# Fitting a helical minibinder to a glucuronosyltransferase

How does a small protein cover a surface where oily helix faces alternate with charged side chains and polar loops? Burying hydrocarbon is usually favorable, but a polar group stripped of water needs a new partner. That is the problem posed by this site on a glucuronosyltransferase from Planctomycetota.

The target sequence, possibly a single domain of the enzyme: MIFVSVGMQMPFDRLCKIVDEWAGENGRTDVFMQIGETEWKPENCEYEKMISPPEFRKRIQESTLLVMHAGIGSIVTGMECGTPMVLLPRIAKLKETRNEHQSATLKRMEHLTGITAAWNEQELIQALENLDSNEKPQTMGSDASPELIRRIKEFIESA

The starting binder, 64 residues long: MKSDFEKLLDQLEPVEFMEANRAGARLFAQYVRAGRPNPRAIEIMEVVEEYDPDGLLLREAFNE

Modelled complex:
């Protein structure tokens, strides 16, 4: 089961169209797509525009691969559930987001076990064709270290 | 221009960076529940929203 999720912001049809076309060409019937608020519709995959956070987590838990935008909330959830992920960052120049935070996030994350960075459409296609190489991500604990929490509290209390 | 919280995030290894965003969301929710408005806590929330535009971390923090 492959779960595709693009979040709740601007449409991210560039990601979804590639996966939908790949699924049709390869006879895949095991792809579900959360496509956001867009007028475009998949031809080859089941989909919803929006899903609740509990359903989002459940679909991640039930999946063997995630294909997602590079939002920190989505990445954290994938790592908590131990599901491998392929990430394509939204690009501000393409009007997919307001800034370059997703590219910066992905640059930080691309060397972590279980994360495959796709920086463009060709790399996304290559990742889909190489499904057997997906390792489970590192387990992410439920809490930050006491030292990190203290640093953040000190920042807050400095006001 | 980078906030002081973003400067903190820049110092962190990848897993710590993710943990800091999640912990920042949780701490912001705690300050809101305590009824203690704080400009620094709001700054954390704003930065977390830029990295997590779907609001997943903040929504999880308020449900705890």
């Amino acid at each position: 089961m492959i779960f595709v999720s693009v979040g709740m912001q601007m449409p991210f049809d560039r990601l979804c169209k590639i996966v939908d076309e790949w699924a049709g060409e390869n006879g895949r019937t095991d792809v579900f797509m959360q496509i956001g608020e867009t007028e475009w519709k998949p031809e080859n995959c089941e989909y919803e525009k929006m899903i609740s956070p509990p359903e989002f987590r459940k679909r991640i838990q039930e999946s063997t691969l995630l294909v997602m935008h590079a939002g920190i909330g989505s990445i954290v959830t994938g790592m908590e559930c131990g599901t491998p992920m392929v990430l394509l960052p939204r690009i501000a120049k393409l009007k997919e987001t307001r800034n370059e935070h997703q590219s910066a996030t992905l640059k930080r994350m691309e060397h972590l076990t279980g994360i495959t960075a796709a920086w463009n459409e060709q790399e996304l296609i290559q990742a889909l064709e190489n499904l057997d190489s997906n390792e489970k991500p590192q387990t992410m604990g439920s809490d930050a270290s006491p030292e990190l929490i203290r640093r953040i509290k000190e920042f807050i209390e400095s006001a | 221009m980078k906030s002081d919280f973003e400067k903190l995030l820049d110092q962190l290894e990848p897993v710590e960076f993710m943990e800091a965003n999640r912990a920042g969301a949780r701490l912001f929710a705690q300050y809101v529940r305590a009824g203690r408005p704080n400009p620094r806590a709001i700054e954390i929330m704003e930065v977390v929203e830029e990295y997590d535009p779907d609001g997943l971390l903040l929504r999880e923090a308020f449900n705890e």

Every structure and binding outcome here comes from computational prediction, with nothing measured at the bench. Each step makes a pair of substitutions in the running best, initially the starting binder.

## L27F and R40N

Binder L27 rests against target I152, K153 and I156, and binder R40 against target F155, I156 and A159. Is this variant predicted to bind more tightly than the running best?

No, about as tightly, so it is set aside. F27 also reaches target I149, and N40 adds hydrogen bonds to target S158 and the F155 backbone. Polar contacts lost elsewhere may offset these gains.

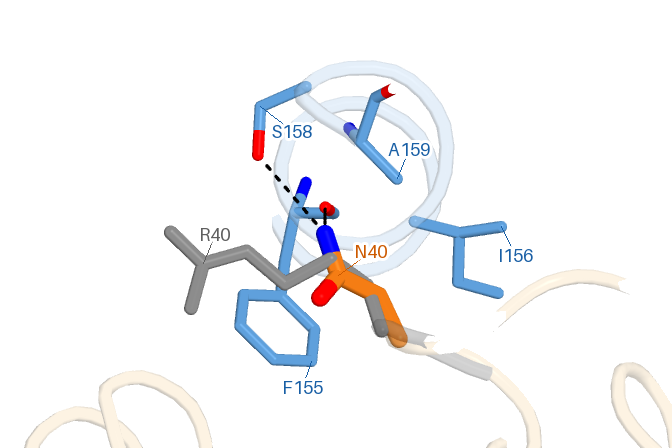
R40N beside target F155, I156, S158 and A159, with the old side chain gray, the new one orange and target residues blue. In every panel, a dashed line is a polar contact in that particular model; the text follows the consensus of the predictions, so the two can differ.

## L9M and E60K

Binder L9 hydrogen-bonds through its backbone to target R108, while binder E60 forms a salt bridge with target R57. Is the variant a weaker or stronger predicted partner?

Apparently neither, and the running best stands. M9 keeps the backbone bond. K60 sits near the like charge of target R57 but pairs with target E80, so repulsion and attraction may roughly cancel.

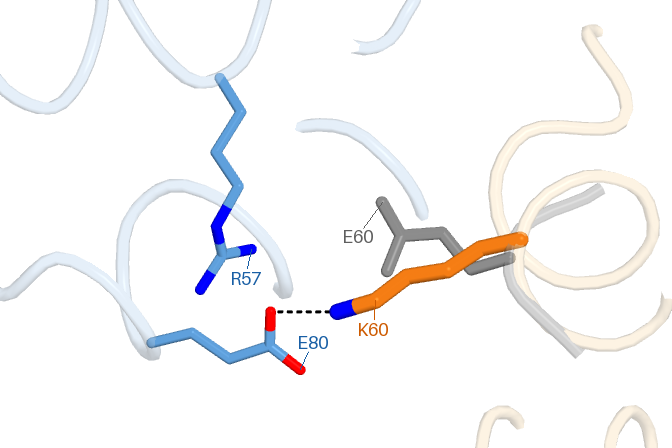
E60K with target R57 and E80.

## A41E and R59M

Binder A41 grazes target I156, and binder R59 only brushes target M8 and P53. What is the predicted consequence for target engagement?

Probably no change, and neither substitution is kept. E41 now leans on target I156 and M59 on target P53, but these contacts seem to add little.

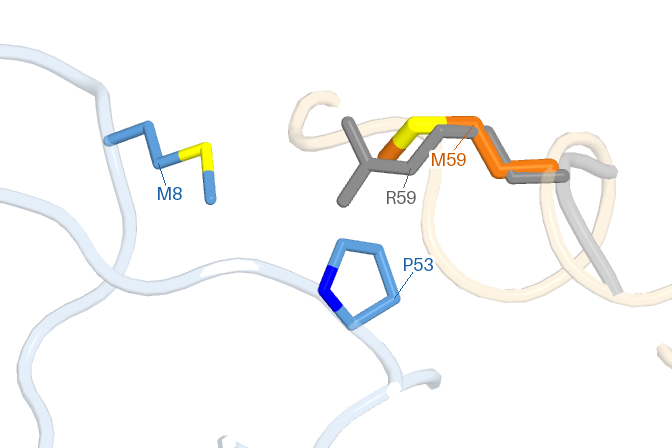
R59M with target M8 and P53.

## F5R and P14K

Binder F5 lies against target I152 and F155, and binder P14 nestles among target R108, M109 and L112. Does the modelled variant bind more tightly?

No, far less tightly, and it is dropped. No reliable bound arrangement emerges, so the new contacts are unknown. Both substitutions put charge on largely hydrophobic patches, a plausible cause, though their effects cannot be separated.

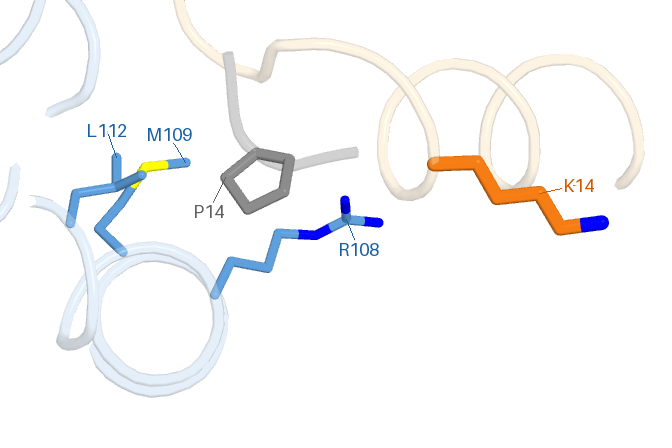
P14K laid onto the earlier design's pose, with target R108, M109 and L112.

## Y31F and E50A

Binder Y31 touches target I156 and hydrogen-bonds to target E157. Binder E50 makes a salt bridge to target R98 and hydrogen bonds to target N99 and H101. Should we expect a weaker or stronger partner?

Neither, by the prediction, so the running best stays. Those polar links vanish, while F31 still touches target I156 and A50 touches target H101. Perhaps the links barely repay the cost of displacing water.

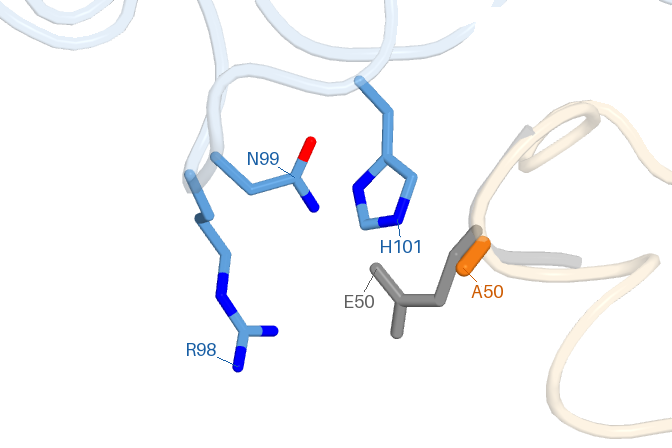
E50A with target R98, N99 and H101.

## F5M and I44L

Binder F5 covers target I152 and F155, while binder I44 covers target F155 and I156. How does computed engagement respond?

It probably weakens, and the pair is discarded. M5 keeps the same neighbors, but L44 trades target F155 for I152, and binder D10 loses its salt bridge to target R108. Both replacements are hydrophobic, which suggests that shape matters here too.

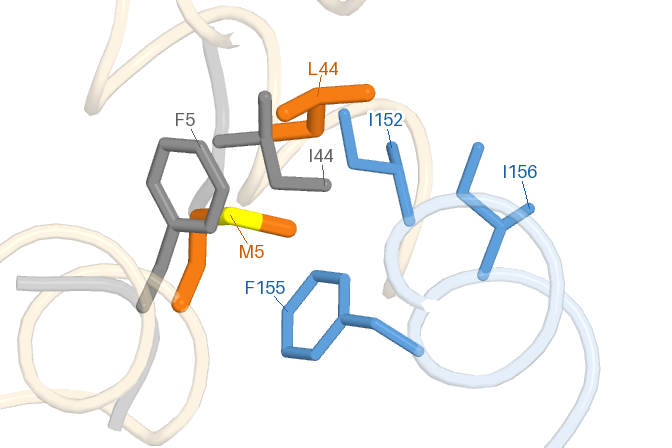
I44L and F5M with target I152, F155 and I156.

## F5W and D54K

Binder F5 sits on target I152 and F155. Binder D54, in a loop, touches target G7 and hydrogen-bonds to target H69 and the M8 backbone. Is tighter binding predicted?

No, much looser binding, so neither is kept. W5 retains its neighbors, but K54 loses the hydrogen bonds and merely skims target M8 and Q9. Lysine cannot replace aspartate as an acceptor, which may explain the drop, although tryptophan's bulk could contribute.

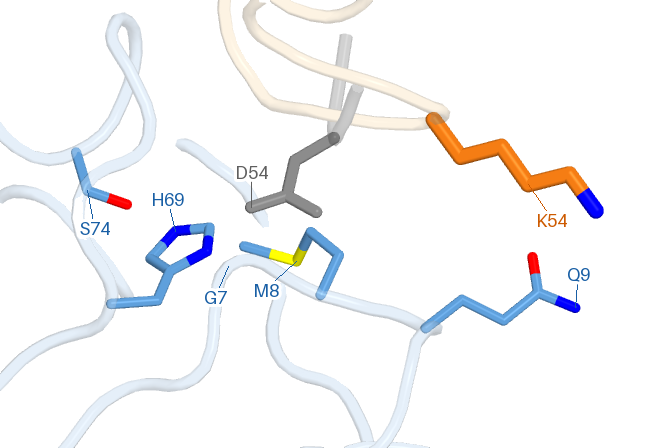
D54K with target G7, M8, Q9, H69 and S74.

## A20L and I44M

Binder A20, in helix 2, faces target L148, and binder I44, in helix 3, meets target F155 and I156. Is the modelled partner weaker or stronger?

Much weaker, it appears, and it is rejected. L20 additionally reaches target I152, which binder F5 no longer touches, while M44 keeps its neighbors. Leucine may crowd a space suited to alanine, though methionine could share the blame.

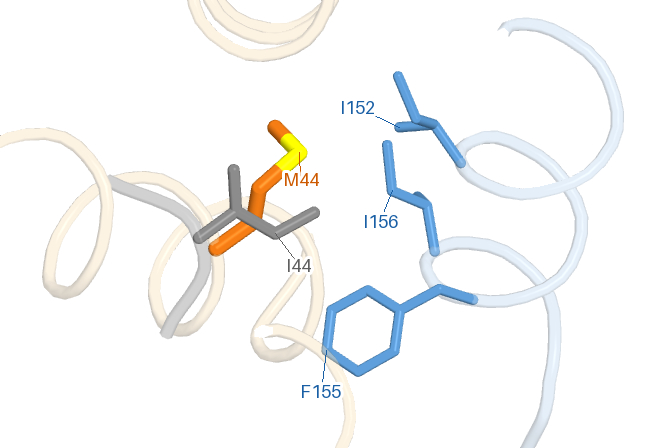
I44M with target I152, F155 and I156.

## E16Y and L56H

Binder E16 hardly reaches target L148, and binder L56, in helix 4, lies against target F56 and G73. What happens to predicted engagement?

It probably weakens, leaving the running best in place. Both new residues keep the old neighbors, so their contacts do not explain the result. Histidine may be too polar for this patch, or tyrosine may disturb the nearby binder L12, whose backbone bond to target R108 disappears.

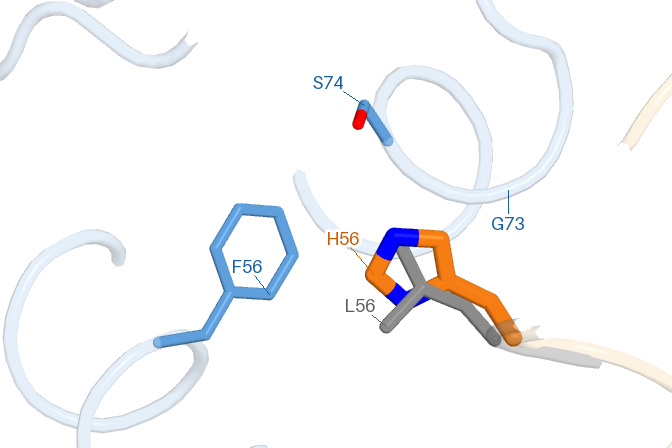
L56H with target F56, G73 and S74.

## R40N and L56F

Binder R40 contacts target F155, I156 and A159, and binder L56 contacts target F56 and G73. Is this variant expected to hold on more tightly?

No, about as tightly, and it is not adopted. N40 again hydrogen-bonds to target S158 and the F155 backbone, and the new phenylalanine adds target M8, while binder Y51 loses its backbone bond to target I72. Binder position 56 seems to tolerate a nonpolar ring.

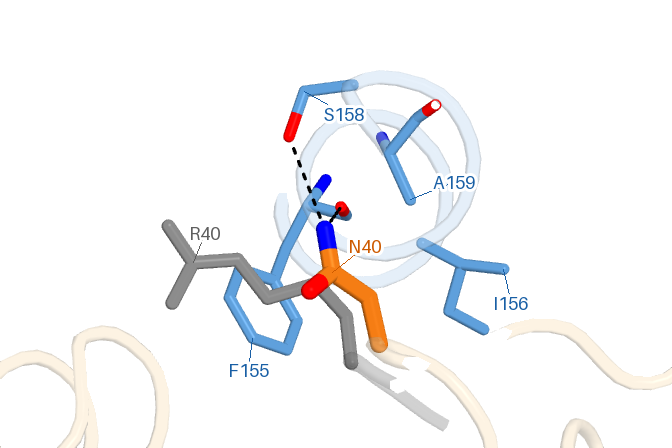
R40N with target F155, I156, S158 and A159.

## E16Y and Y51F

Binder E16 lies at the fringe of target L148. Binder Y51 touches target I72 and H101, with a backbone-to-backbone hydrogen bond to the former. Does the prediction show a weaker or stronger partner?

Weaker, it appears, so both are left behind. Contacts at the substituted positions are unchanged and offer no explanation. E16Y recurs in a losing pair, making it a suspect, but the missing hydroxyl at position 51 could also matter.

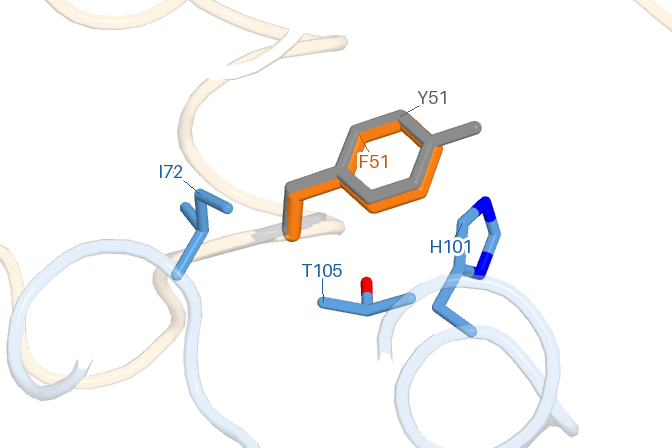
Y51F with target I72, H101 and T105.

## E16D and A20L

Binder E16 grazes target L148, while binder A20 sits directly against it. What should we expect for engagement?

Probably much weaker engagement, says the prediction, and the pair is dropped. D16 now contacts target L148, and L20 again extends to target I152. A20L has accompanied large losses alongside different substitutions, which strengthens the crowding interpretation without proving it.

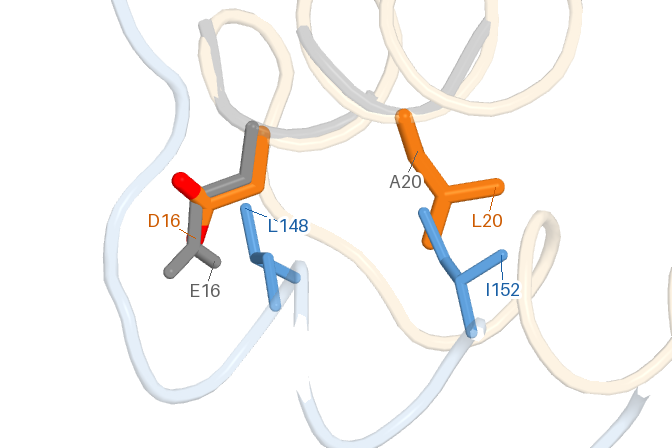
A20L and E16D with target L148 and I152.

## L9V and Q11E

The backbone of binder L9 hydrogen-bonds to target R108, and binder Q11 hydrogen-bonds to target R151. Is the computed binding tighter?

No, it is looser, and the running best holds. E11 gains a salt bridge to target R151, but V9 loses the backbone bond. Valine is less comfortable in helices than leucine or the tolerated methionine, so it may unsettle helix 1. The new charge could also carry a cost.

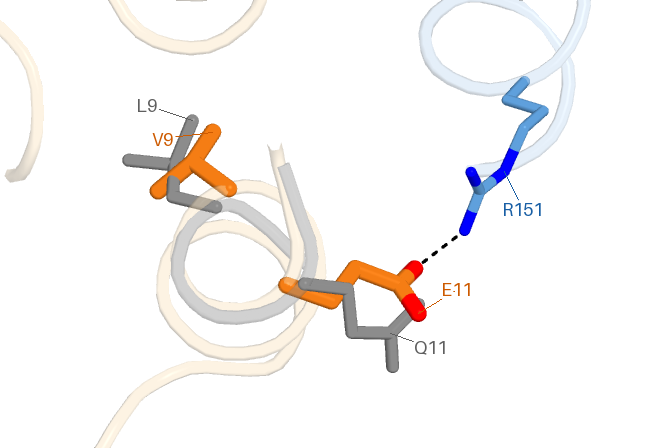
L9V and Q11E with target R151.

## L12H and L57E

Binder L12, in a loop, leans on target L148, and binder L57, in helix 4, covers target G73 and V76. Is the result a weaker or stronger predicted partner?

Far weaker, it appears, and it is discarded. The variant cannot be placed on the target with confidence. Putting polar side chains against nonpolar surfaces is the likely problem, at either position or both.

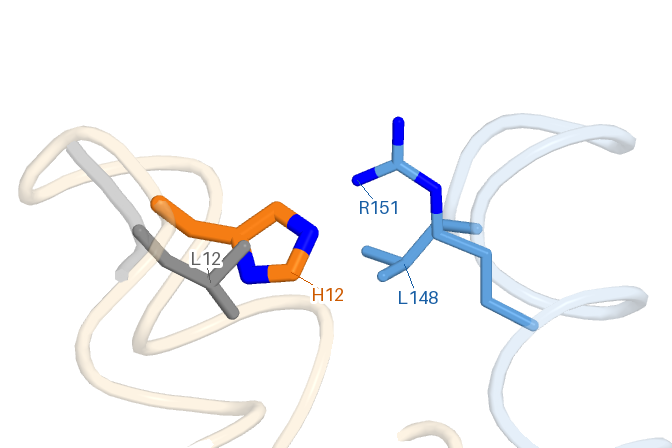
L12H with target L148 and R151.

## E19Q and E50S

Binder E19 touches target A144, while binder E50 makes its polar links to target R98, N99 and H101. What follows for modelled engagement?

Probably stronger engagement, and this variant becomes the running best. Q19 hydrogen-bonds to the backbone of target G141 and D143, as binder R22 and R26 give up backbone bonds to that loop. S50 hydrogen-bonds to target H101 and lets go of R98 and N99.

Glutamine can donate hydrogen bonds where glutamate cannot, and it avoids placing negative charge beside target D143. That may explain the gain, but serine could contribute too, through a hydroxyl that the earlier alanine lacks.

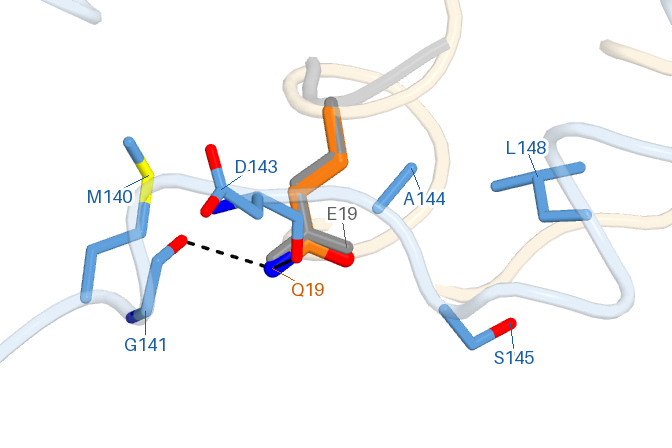
E19Q with target M140, G141, D143, A144, S145 and L148.

## L12F and A41L

In the running best, now carrying Q19 and S50, binder L12 rests on target L148 and binder A41 scarcely meets target I156. Is this variant predicted to bind more tightly?

Yes, more tightly, and both substitutions are kept. F12 spans target L148 and R151, while L41 settles against target I156. Binder V15 and E16 also gain contact with target L112 and L148, respectively. Added nonpolar coverage is a plausible reason, consistent with the lack of benefit from pairs containing polar H12 or E41, though neither substitution is tested alone.

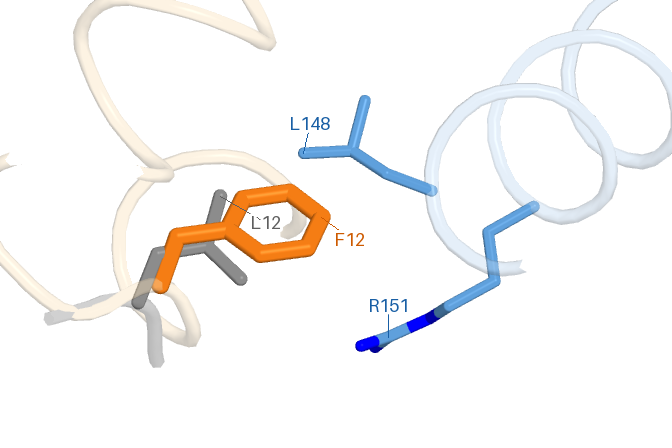
L12F with target L148 and R151.

## What this target wants from a binder

The overall best design carries L12F, E19Q, A41L and E50S. It is predicted to bind far better than the start, with a confidently modelled interface.

Its sequence: MKSDFEKLLDQFEPVEFMQANRAGARLFAQYVRAGRPNPRLIEIMEVVESYDPDGLLLREAFNE

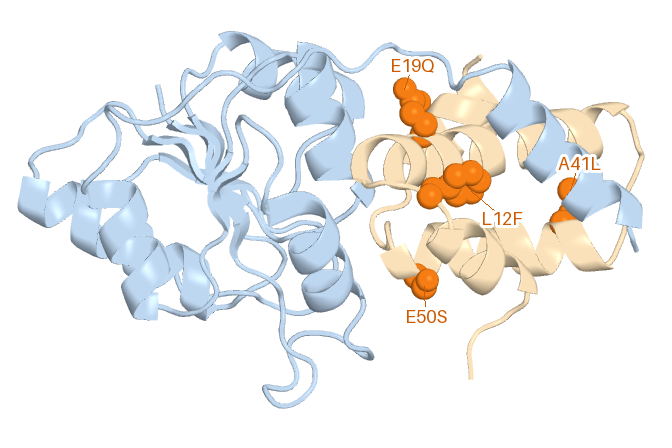
The final complex, with the target pale blue, the binder pale orange and side chains that differ from the start as orange spheres.

The predictions favor well-fitted hydrophobic coverage of the target helix bearing L148, I152, F155 and I156. Binder F5, F12, L27, L41 and I44 supply it, with a small alanine at position 20. Binder P14, F17 and M18 cover another patch around target I72, V76, M109 and L112, while nonpolar side chains at binder positions 56 and 57 lie over target G73.

At the polar edges, the predictions favor a neutral amide at binder position 19 for the target's G141 loop, a small hydroxyl at 50 for target H101, and aspartate at 54 for target H69 and the M8 backbone.

They disfavor enlarging binder A20, replacing binder F5, I44 or E16, reversing the charge at 54, and putting charge at 14 or 57. Since all substitutions come in pairs, each of these preferences is an inference. An extra contact or salt bridge does not by itself promise better predicted binding: the side chain also has to suit the size and polarity of its place on the target.